A nanobody against a DUF503 domain-containing protein

A glutamate, on a strand whose backbone is open to hydrogen bonding, marks this site on a DUF503 domain-containing protein from Eubacteriales. The structures and binding effects that follow were all predicted by computer, and none was measured.

Target sequence: MVVGILTLELLLAGAESLKDKRKVLKSLLERLKHRFNISVAEVGRQDNWKYSTVGISAVSGDMSYMQNILDSVVRFVENHNGVEVISVEKELL

Starting nanobody sequence: QVQLVESGGGLVQAEGSLRLSCLVSGDISSKSNMGWYRQAPGKQREFVARILNLGYTKYADSVRGRFTISKDNSKKTLYLQMGSLQPEDTAVYYCRLRTFEDYWGQGTQVTVSS

Co-folded model of the target and the binder:
């Protein structure tokens, strides 16, 4: 069993309020859940309109599949309008 | 304090190549969104390319396939390999390090003649 964890630090470029941030972040999180078999949530900076910490987890019996899904998630987030990825932390258990 | 020093700019003919370098005064190995931006006269500064820790890259559509971003953590240096240069690529190129702080270099001029 492999458990994959991503922690993404995000900048919400162009957001000028928590409402703006939550609209962009809601769109991102819903698209992630639809596209990938993962668990995803904002896990930090919830009261900051410029930044967000997003946590992602997945489970698989296959290390290669886990690596591929995590890489695909990062690329998907990088290509989402209104979001800039500041950093990525990855952990495999 | 983080300092960024760009080099490698200059004059080149169309279809030519240049490699830009950005020397960083701090540790860049594990936690940086690093990138290149450019500003042509009379225009807004625009995104060119970025690289994340772990090696994930992104490019502006206008440079995709012609430019390559990379970094060498041991040399504390970010690179931009620019190929198939066109006059439209003429600009001051800026190195950027984005953490929760936003750091910029002073820029290096790239001029592409026809």

Numbering is sequential along each chain, not by an antibody scheme. The target's glutamate, Glu84, initially formed salt bridges with the binder's Arg50 and Arg96 and a hydrogen bond with its Asn33. The binder's CDR2 reached across the target's strand to a neighboring helix, while CDR3 lay over the sheet around target Tyr51. Each variant was made from the working design, the best so far, and its substitutions were dropped unless noted.

1. R96A yielded a binder predicted to grip the target far less firmly than the working design. Arg96, in CDR3, had paired with target Glu84, and alanine has neither the charge nor the reach to do so. The variant could not be placed reliably on the target, suggesting that this salt bridge helped anchor the complex.

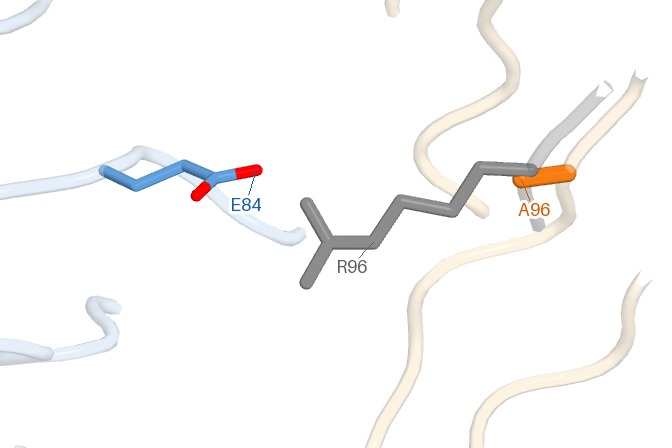
R96A near target Glu84, with the old side chain in gray, the new one in orange and target residues in blue. Only one of the repeated predictions is pictured each time, with dashes for its possible hydrogen bonds; the text counts only contacts that most of the models share.

2. For L54I+T99P, the direction of predicted binding was sharply downward. Leu54 in CDR2 had rested against target Val88, and Thr99 in CDR3 had grazed target Ile86. Isoleucine branches closer to the backbone and proline constrains a loop, but with no trustworthy complex to inspect, neither could be singled out.

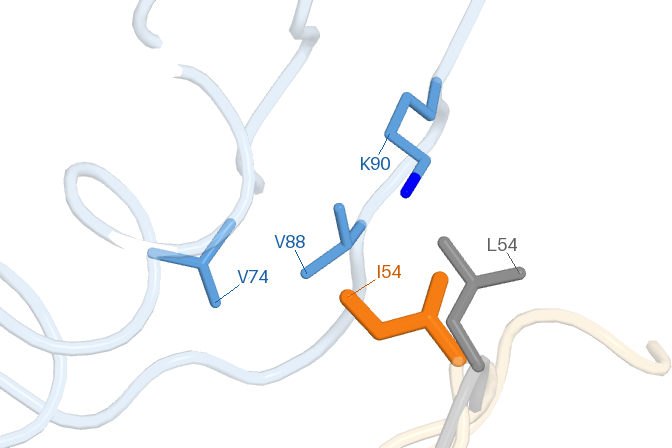
L54I with target Val74, Val88 and Lys90.

3. The S32D+R96N variant was expected to bind much more weakly than the working design. Ser32 in CDR1 had only brushed target Ile86. The pair added a negative charge facing an acidic site and removed a positive partner of target Glu84. Either could have hurt, and the binding mode was left uncertain.

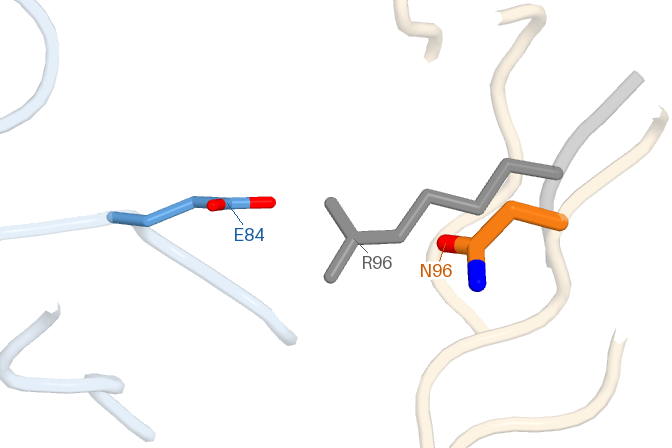
R96N with target Glu84.

4. After R98S, modelled binding moved neither up nor down to any clear degree. Arg98 in CDR3 had hydrogen-bonded to target Tyr51 and lain against it, whereas serine made only glancing contact with target Leu11, Glu84 and Ile86. The binder's Arg50 gained packing against Glu84, perhaps offsetting the loss. This arginine seemed dispensable.

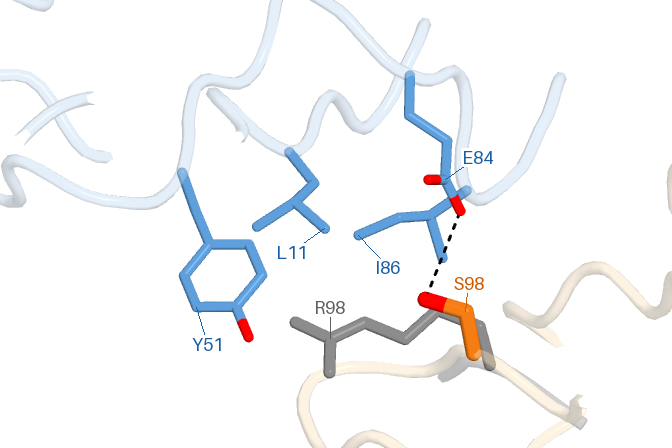
R98S with target Leu11, Tyr51, Glu84 and Ile86.

5. With S30H, the predicted grip neither tightened nor loosened appreciably. Neither serine nor histidine at this CDR1 position kept a steady contact with the target, so the larger ring presumably found room outside the interface.

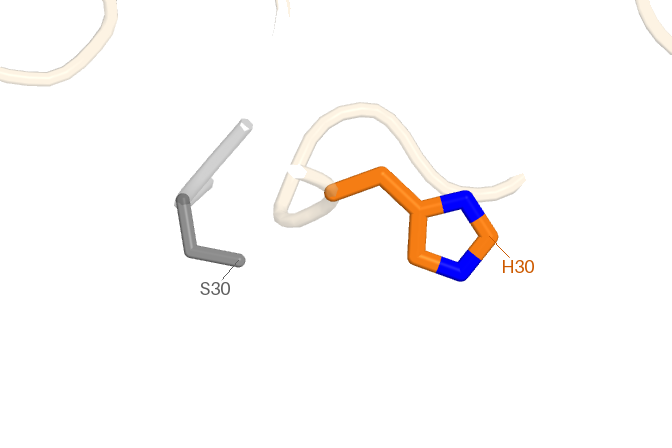
S30H, with the old binder laid onto the new pose and no target residue close enough to draw.

6. R96Y gave a binder computed to hold the target less firmly than the working design. Tyrosine is long and can donate a hydrogen bond, but it cannot reproduce arginine's salt bridge to target Glu84. No dependable pose emerged, so bulk and polarity appeared insufficient here.

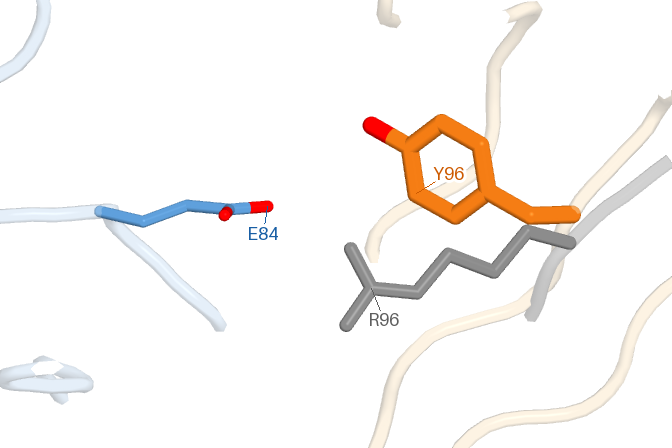
R96Y with target Glu84.

7. S32R+T99Y sent predicted binding steeply downward. The binder's Ser32 and Thr99 had both sat at the margin of target Ile86, and both became much larger. Crowding is a plausible explanation, although the variant's placement was too uncertain to show a clash or to divide the blame.

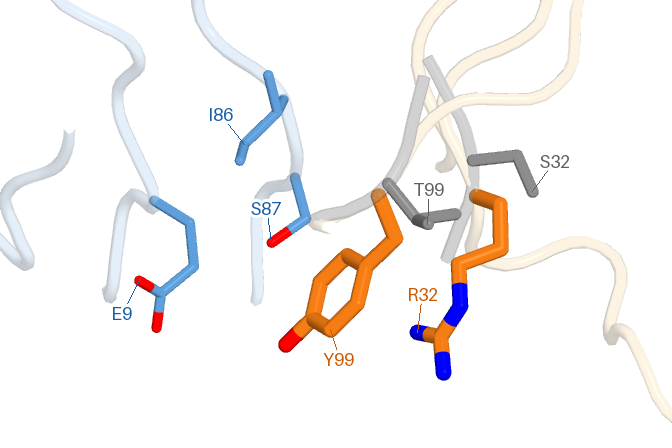
T99Y and S32R with target Glu9, Ile86 and Ser87.

8. The F100R variant was predicted to bind more weakly than the working design. Phe100 in CDR3 had nestled among target Glu9, Arg45, Tyr51 and Ile86. Arginine might pair with Glu9, but would bring like charge near Arg45 and give up the flat, nonpolar ring. No convincing complex was obtained.

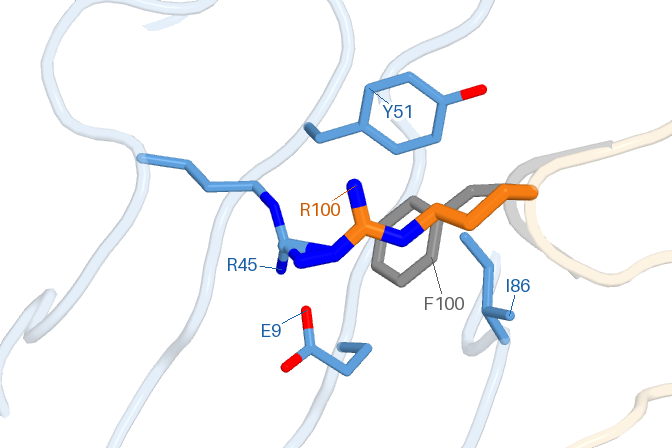
F100R with target Glu9, Arg45, Tyr51 and Ile86.

9. After N33I+Y56F, computed binding fell a long way. Asn33 in CDR1 had hydrogen-bonded to target Glu84 and the backbone of Val85, and had paired main chain to main chain with Ile86. Tyr56 in CDR2 had hydrogen-bonded to target Asp71. Both substitutions removed side-chain hydrogen-bonding groups, and their effects could not be separated in a variant that lacked a reliable pose.

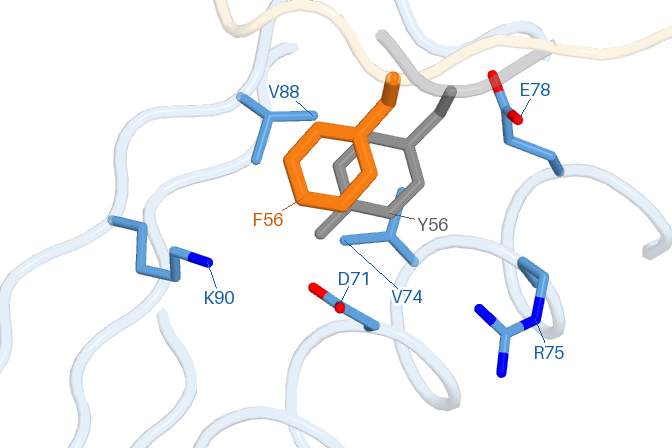
Y56F with target residues including Asp71, Val74 and Glu78.

10. The modelled grip of the Y56A variant loosened greatly. Besides its hydrogen bond, the binder's Tyr56 had laid its ring against Asp71 and Val74 on the target's helix. Alanine can do neither job, which probably explains why the nanobody found no well-defined position.

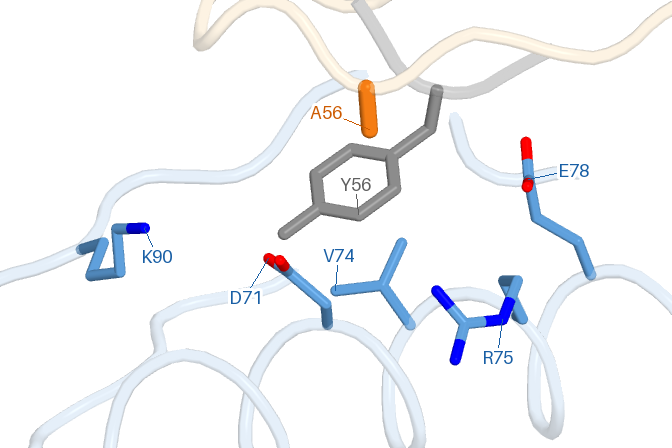
Y56A with target residues including Asp71, Val74 and Arg75.

11. S30G+L52F produced a binder expected to hold on far less firmly than the working design. Leu52 in CDR2 had fitted against target Glu78 and Val85, where helix meets strand, while Ser30 had made no lasting contact. Phenylalanine may have been too large, or glycine may have slackened CDR1; the prediction gave no clear pose to decide between them.

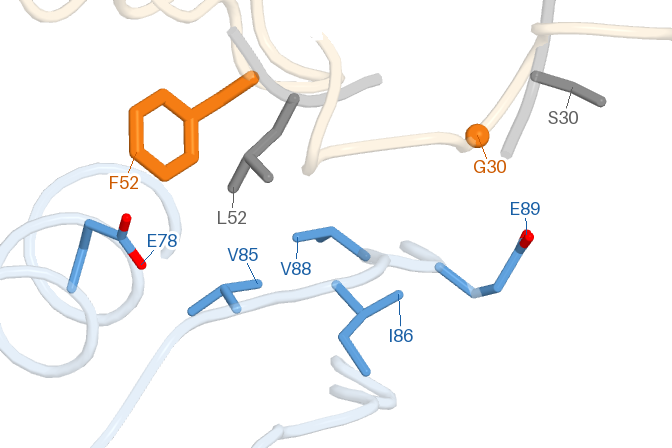
L52F and S30G with target residues including Glu78, Val85 and Val88.

12. For M34L+R98Q, predicted binding went upward, and this variant became the working design. Position 34 in CDR1 stayed off the target. Gln98 traded arginine's hydrogen bond and packing with target Tyr51 for light contacts with Leu11, Tyr51, Glu84 and Ile86. The binder's Lys31 now packed against target Glu9, and its Arg50 against Glu84. The latter contact had also appeared with R98S, without a predicted gain, so it was unlikely to be the whole explanation. Neither substitution could be credited alone.

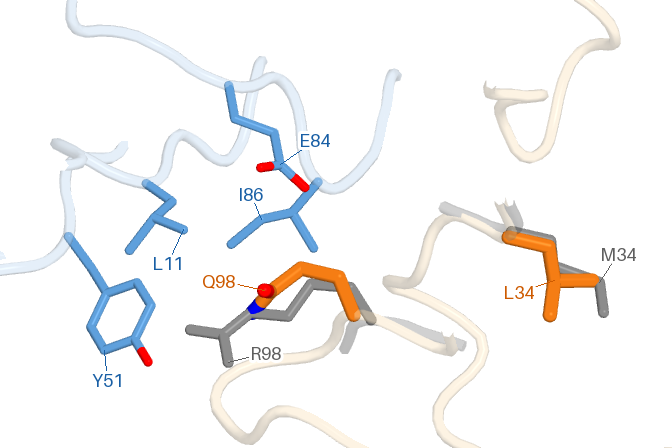
R98Q and M34L with target Leu11, Tyr51, Glu84 and Ile86.

13. The R96K variant was expected to show far weaker binding than the working design. Lysine kept the positive charge, yet the complex could no longer be modelled with confidence. Since alanine and tyrosine had also fared poorly, target Glu84 seemed to call for arginine's reach and its planar, multiply hydrogen-bonding guanidinium group.

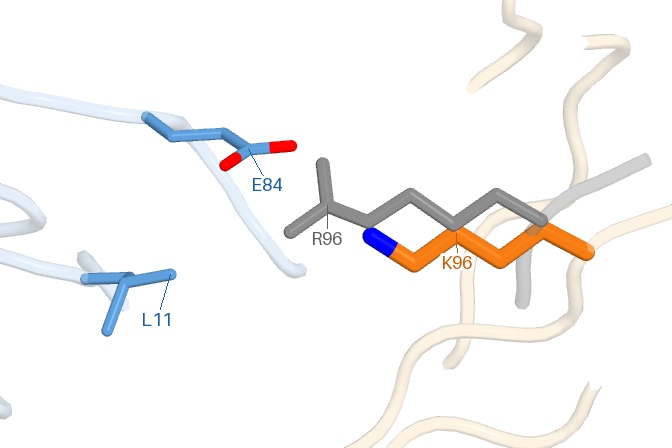
R96K with target Leu11 and Glu84.

14. After L52V, modelled binding stayed roughly level, and leucine was retained. The shorter valine gave up packing against target Glu78, kept Val85 and picked up Ser87. This looked like an even exchange, suggesting that the position could accept either aliphatic side chain.

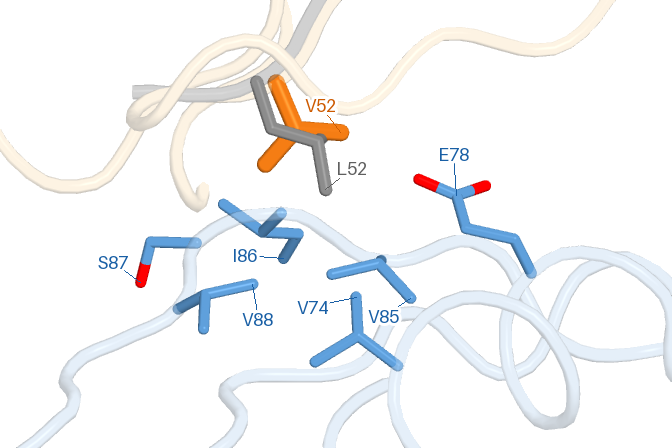
L52V with target residues including Glu78, Val85 and Ser87.

15. With T99S, the predicted grip tightened, and the substitution was carried forward. Serine skimmed target Tyr51 and Ile86 just as threonine had, so the contacts did not explain the gain. Removing a methyl group may have let CDR3 settle more comfortably.

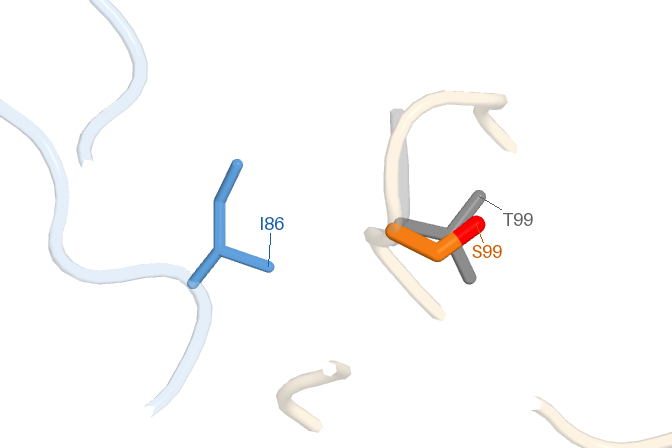
T99S with target Ile86.

16. S32Y yielded a binder predicted to grip far less firmly than the working design. Despite its size, tyrosine made only the same faint contacts as serine, with target Ile86 and Ser87. The binder's Leu54 gained packing against target Glu89, but its Phe100 lost contact with Glu9. The ring may have nudged the nanobody out of position while adding little of its own.

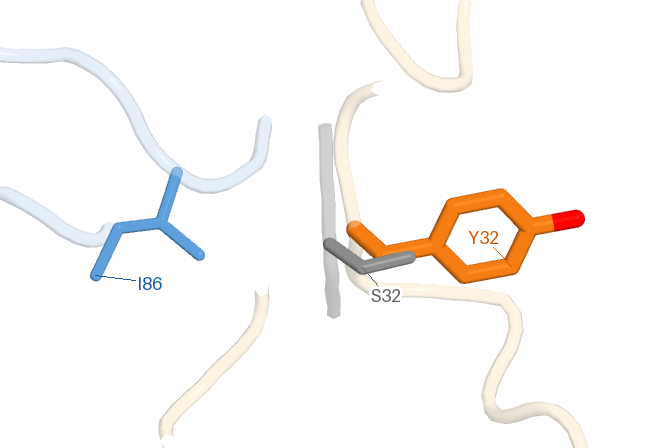
S32Y with target Ile86.

17. For Y56V, the direction of computed binding was strongly downward, with no credible pose. Valine offers more nonpolar surface than alanine, but lacks both tyrosine's ring and the hydroxyl that had reached target Asp71. A small hydrophobic residue was apparently no substitute against the helix.

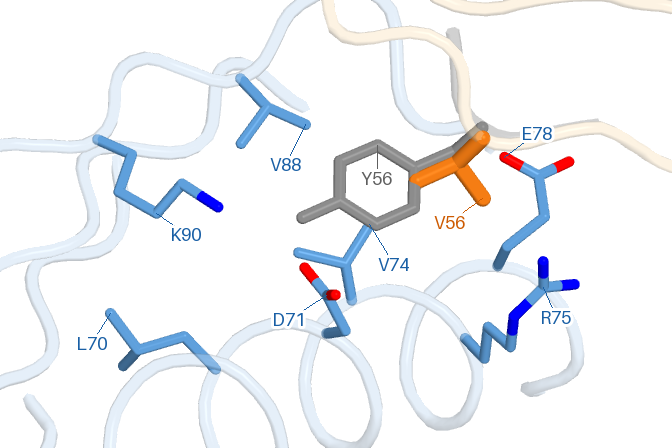
Y56V with target residues including Leu70, Asp71 and Val74.

18. The D102E variant was predicted to bind more strongly than the working design, and replaced it. Neither acidic residue at this CDR3 position made a persistent contact with the target. The charge was unchanged, so the extra methylene may have acted through the loop's conformation, although the contacts offered no explanation.

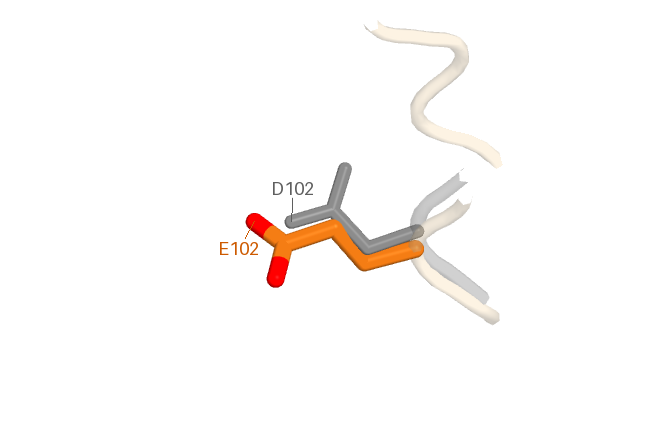
D102E, with no target residue close enough to draw.

19. After S30G, modelled binding moved far downward. Ser30 had by then been grazing target Ser87, and glycine lost that touch. The binder's Lys31 gained packing against target Glu89, but Arg50 lost its salt bridge and packing with Glu84, and Leu52 came away from Glu78. As histidine had been tolerated earlier, glycine's flexibility was a likelier cause than the missing hydroxyl. S30G might therefore also have accounted for the result of S30G+L52F.

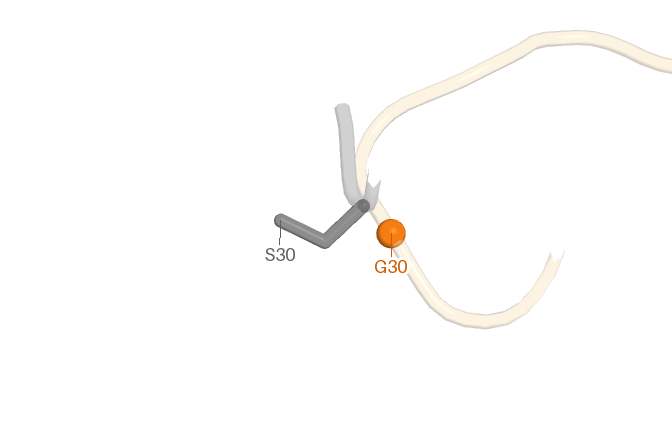
S30G, with no target residue close enough to draw.

The best design overall came from variant 18 and carried M34L+R98Q+T99S+D102E. It was predicted to bind far better than the starting nanobody, with a confidently modelled interface.

Final nanobody sequence: QVQLVESGGGLVQAEGSLRLSCLVSGDISSKSNLGWYRQAPGKQREFVARILNLGYTKYADSVRGRFTISKDNSKKTLYLQMGSLQPEDTAVYYCRLQSFEEYWGQGTQVTVSS

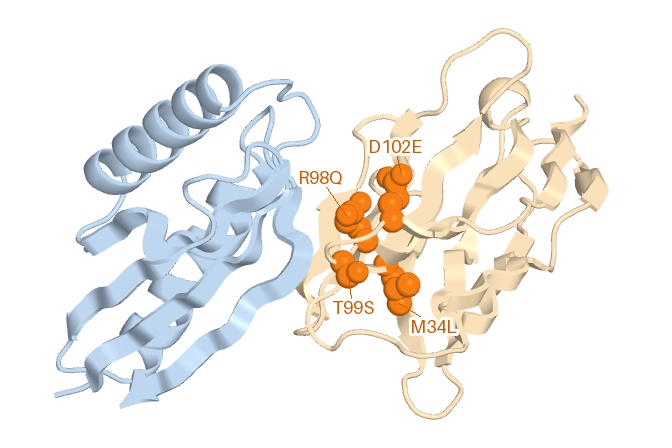
The whole final complex, with the target in pale blue, the binder in pale orange and side chains that differ from the start as orange spheres.

For this target, the predictions favor a binder that surrounds Glu84 with complementary partners. Binder position 96 needed arginine, with even lysine falling short. Arg50 also formed a salt bridge to Glu84, and Asn33 tied it and the adjoining strand backbone to CDR1, although neither was tested alone. On either side, the predictions favor aromatic rings: Tyr56 against target Asp71 and Val74, and Phe100 among target Glu9, Arg45, Tyr51 and Ile86. Leucine or valine suited binder position 52, over target Val85. In the final model, the binder's Leu54 also covered target Val88, and its Lys31 paired with target Glu9.

Around that core, the predictions favor modest changes: serine at binder position 99, glutamate at 102, and glutamine at 98 together with leucine at 34. They argue against replacing Arg96, shrinking Tyr56, exchanging Phe100 for arginine, or putting a bulky residue at 32 or glycine at 30, even though those last positions scarcely met the target.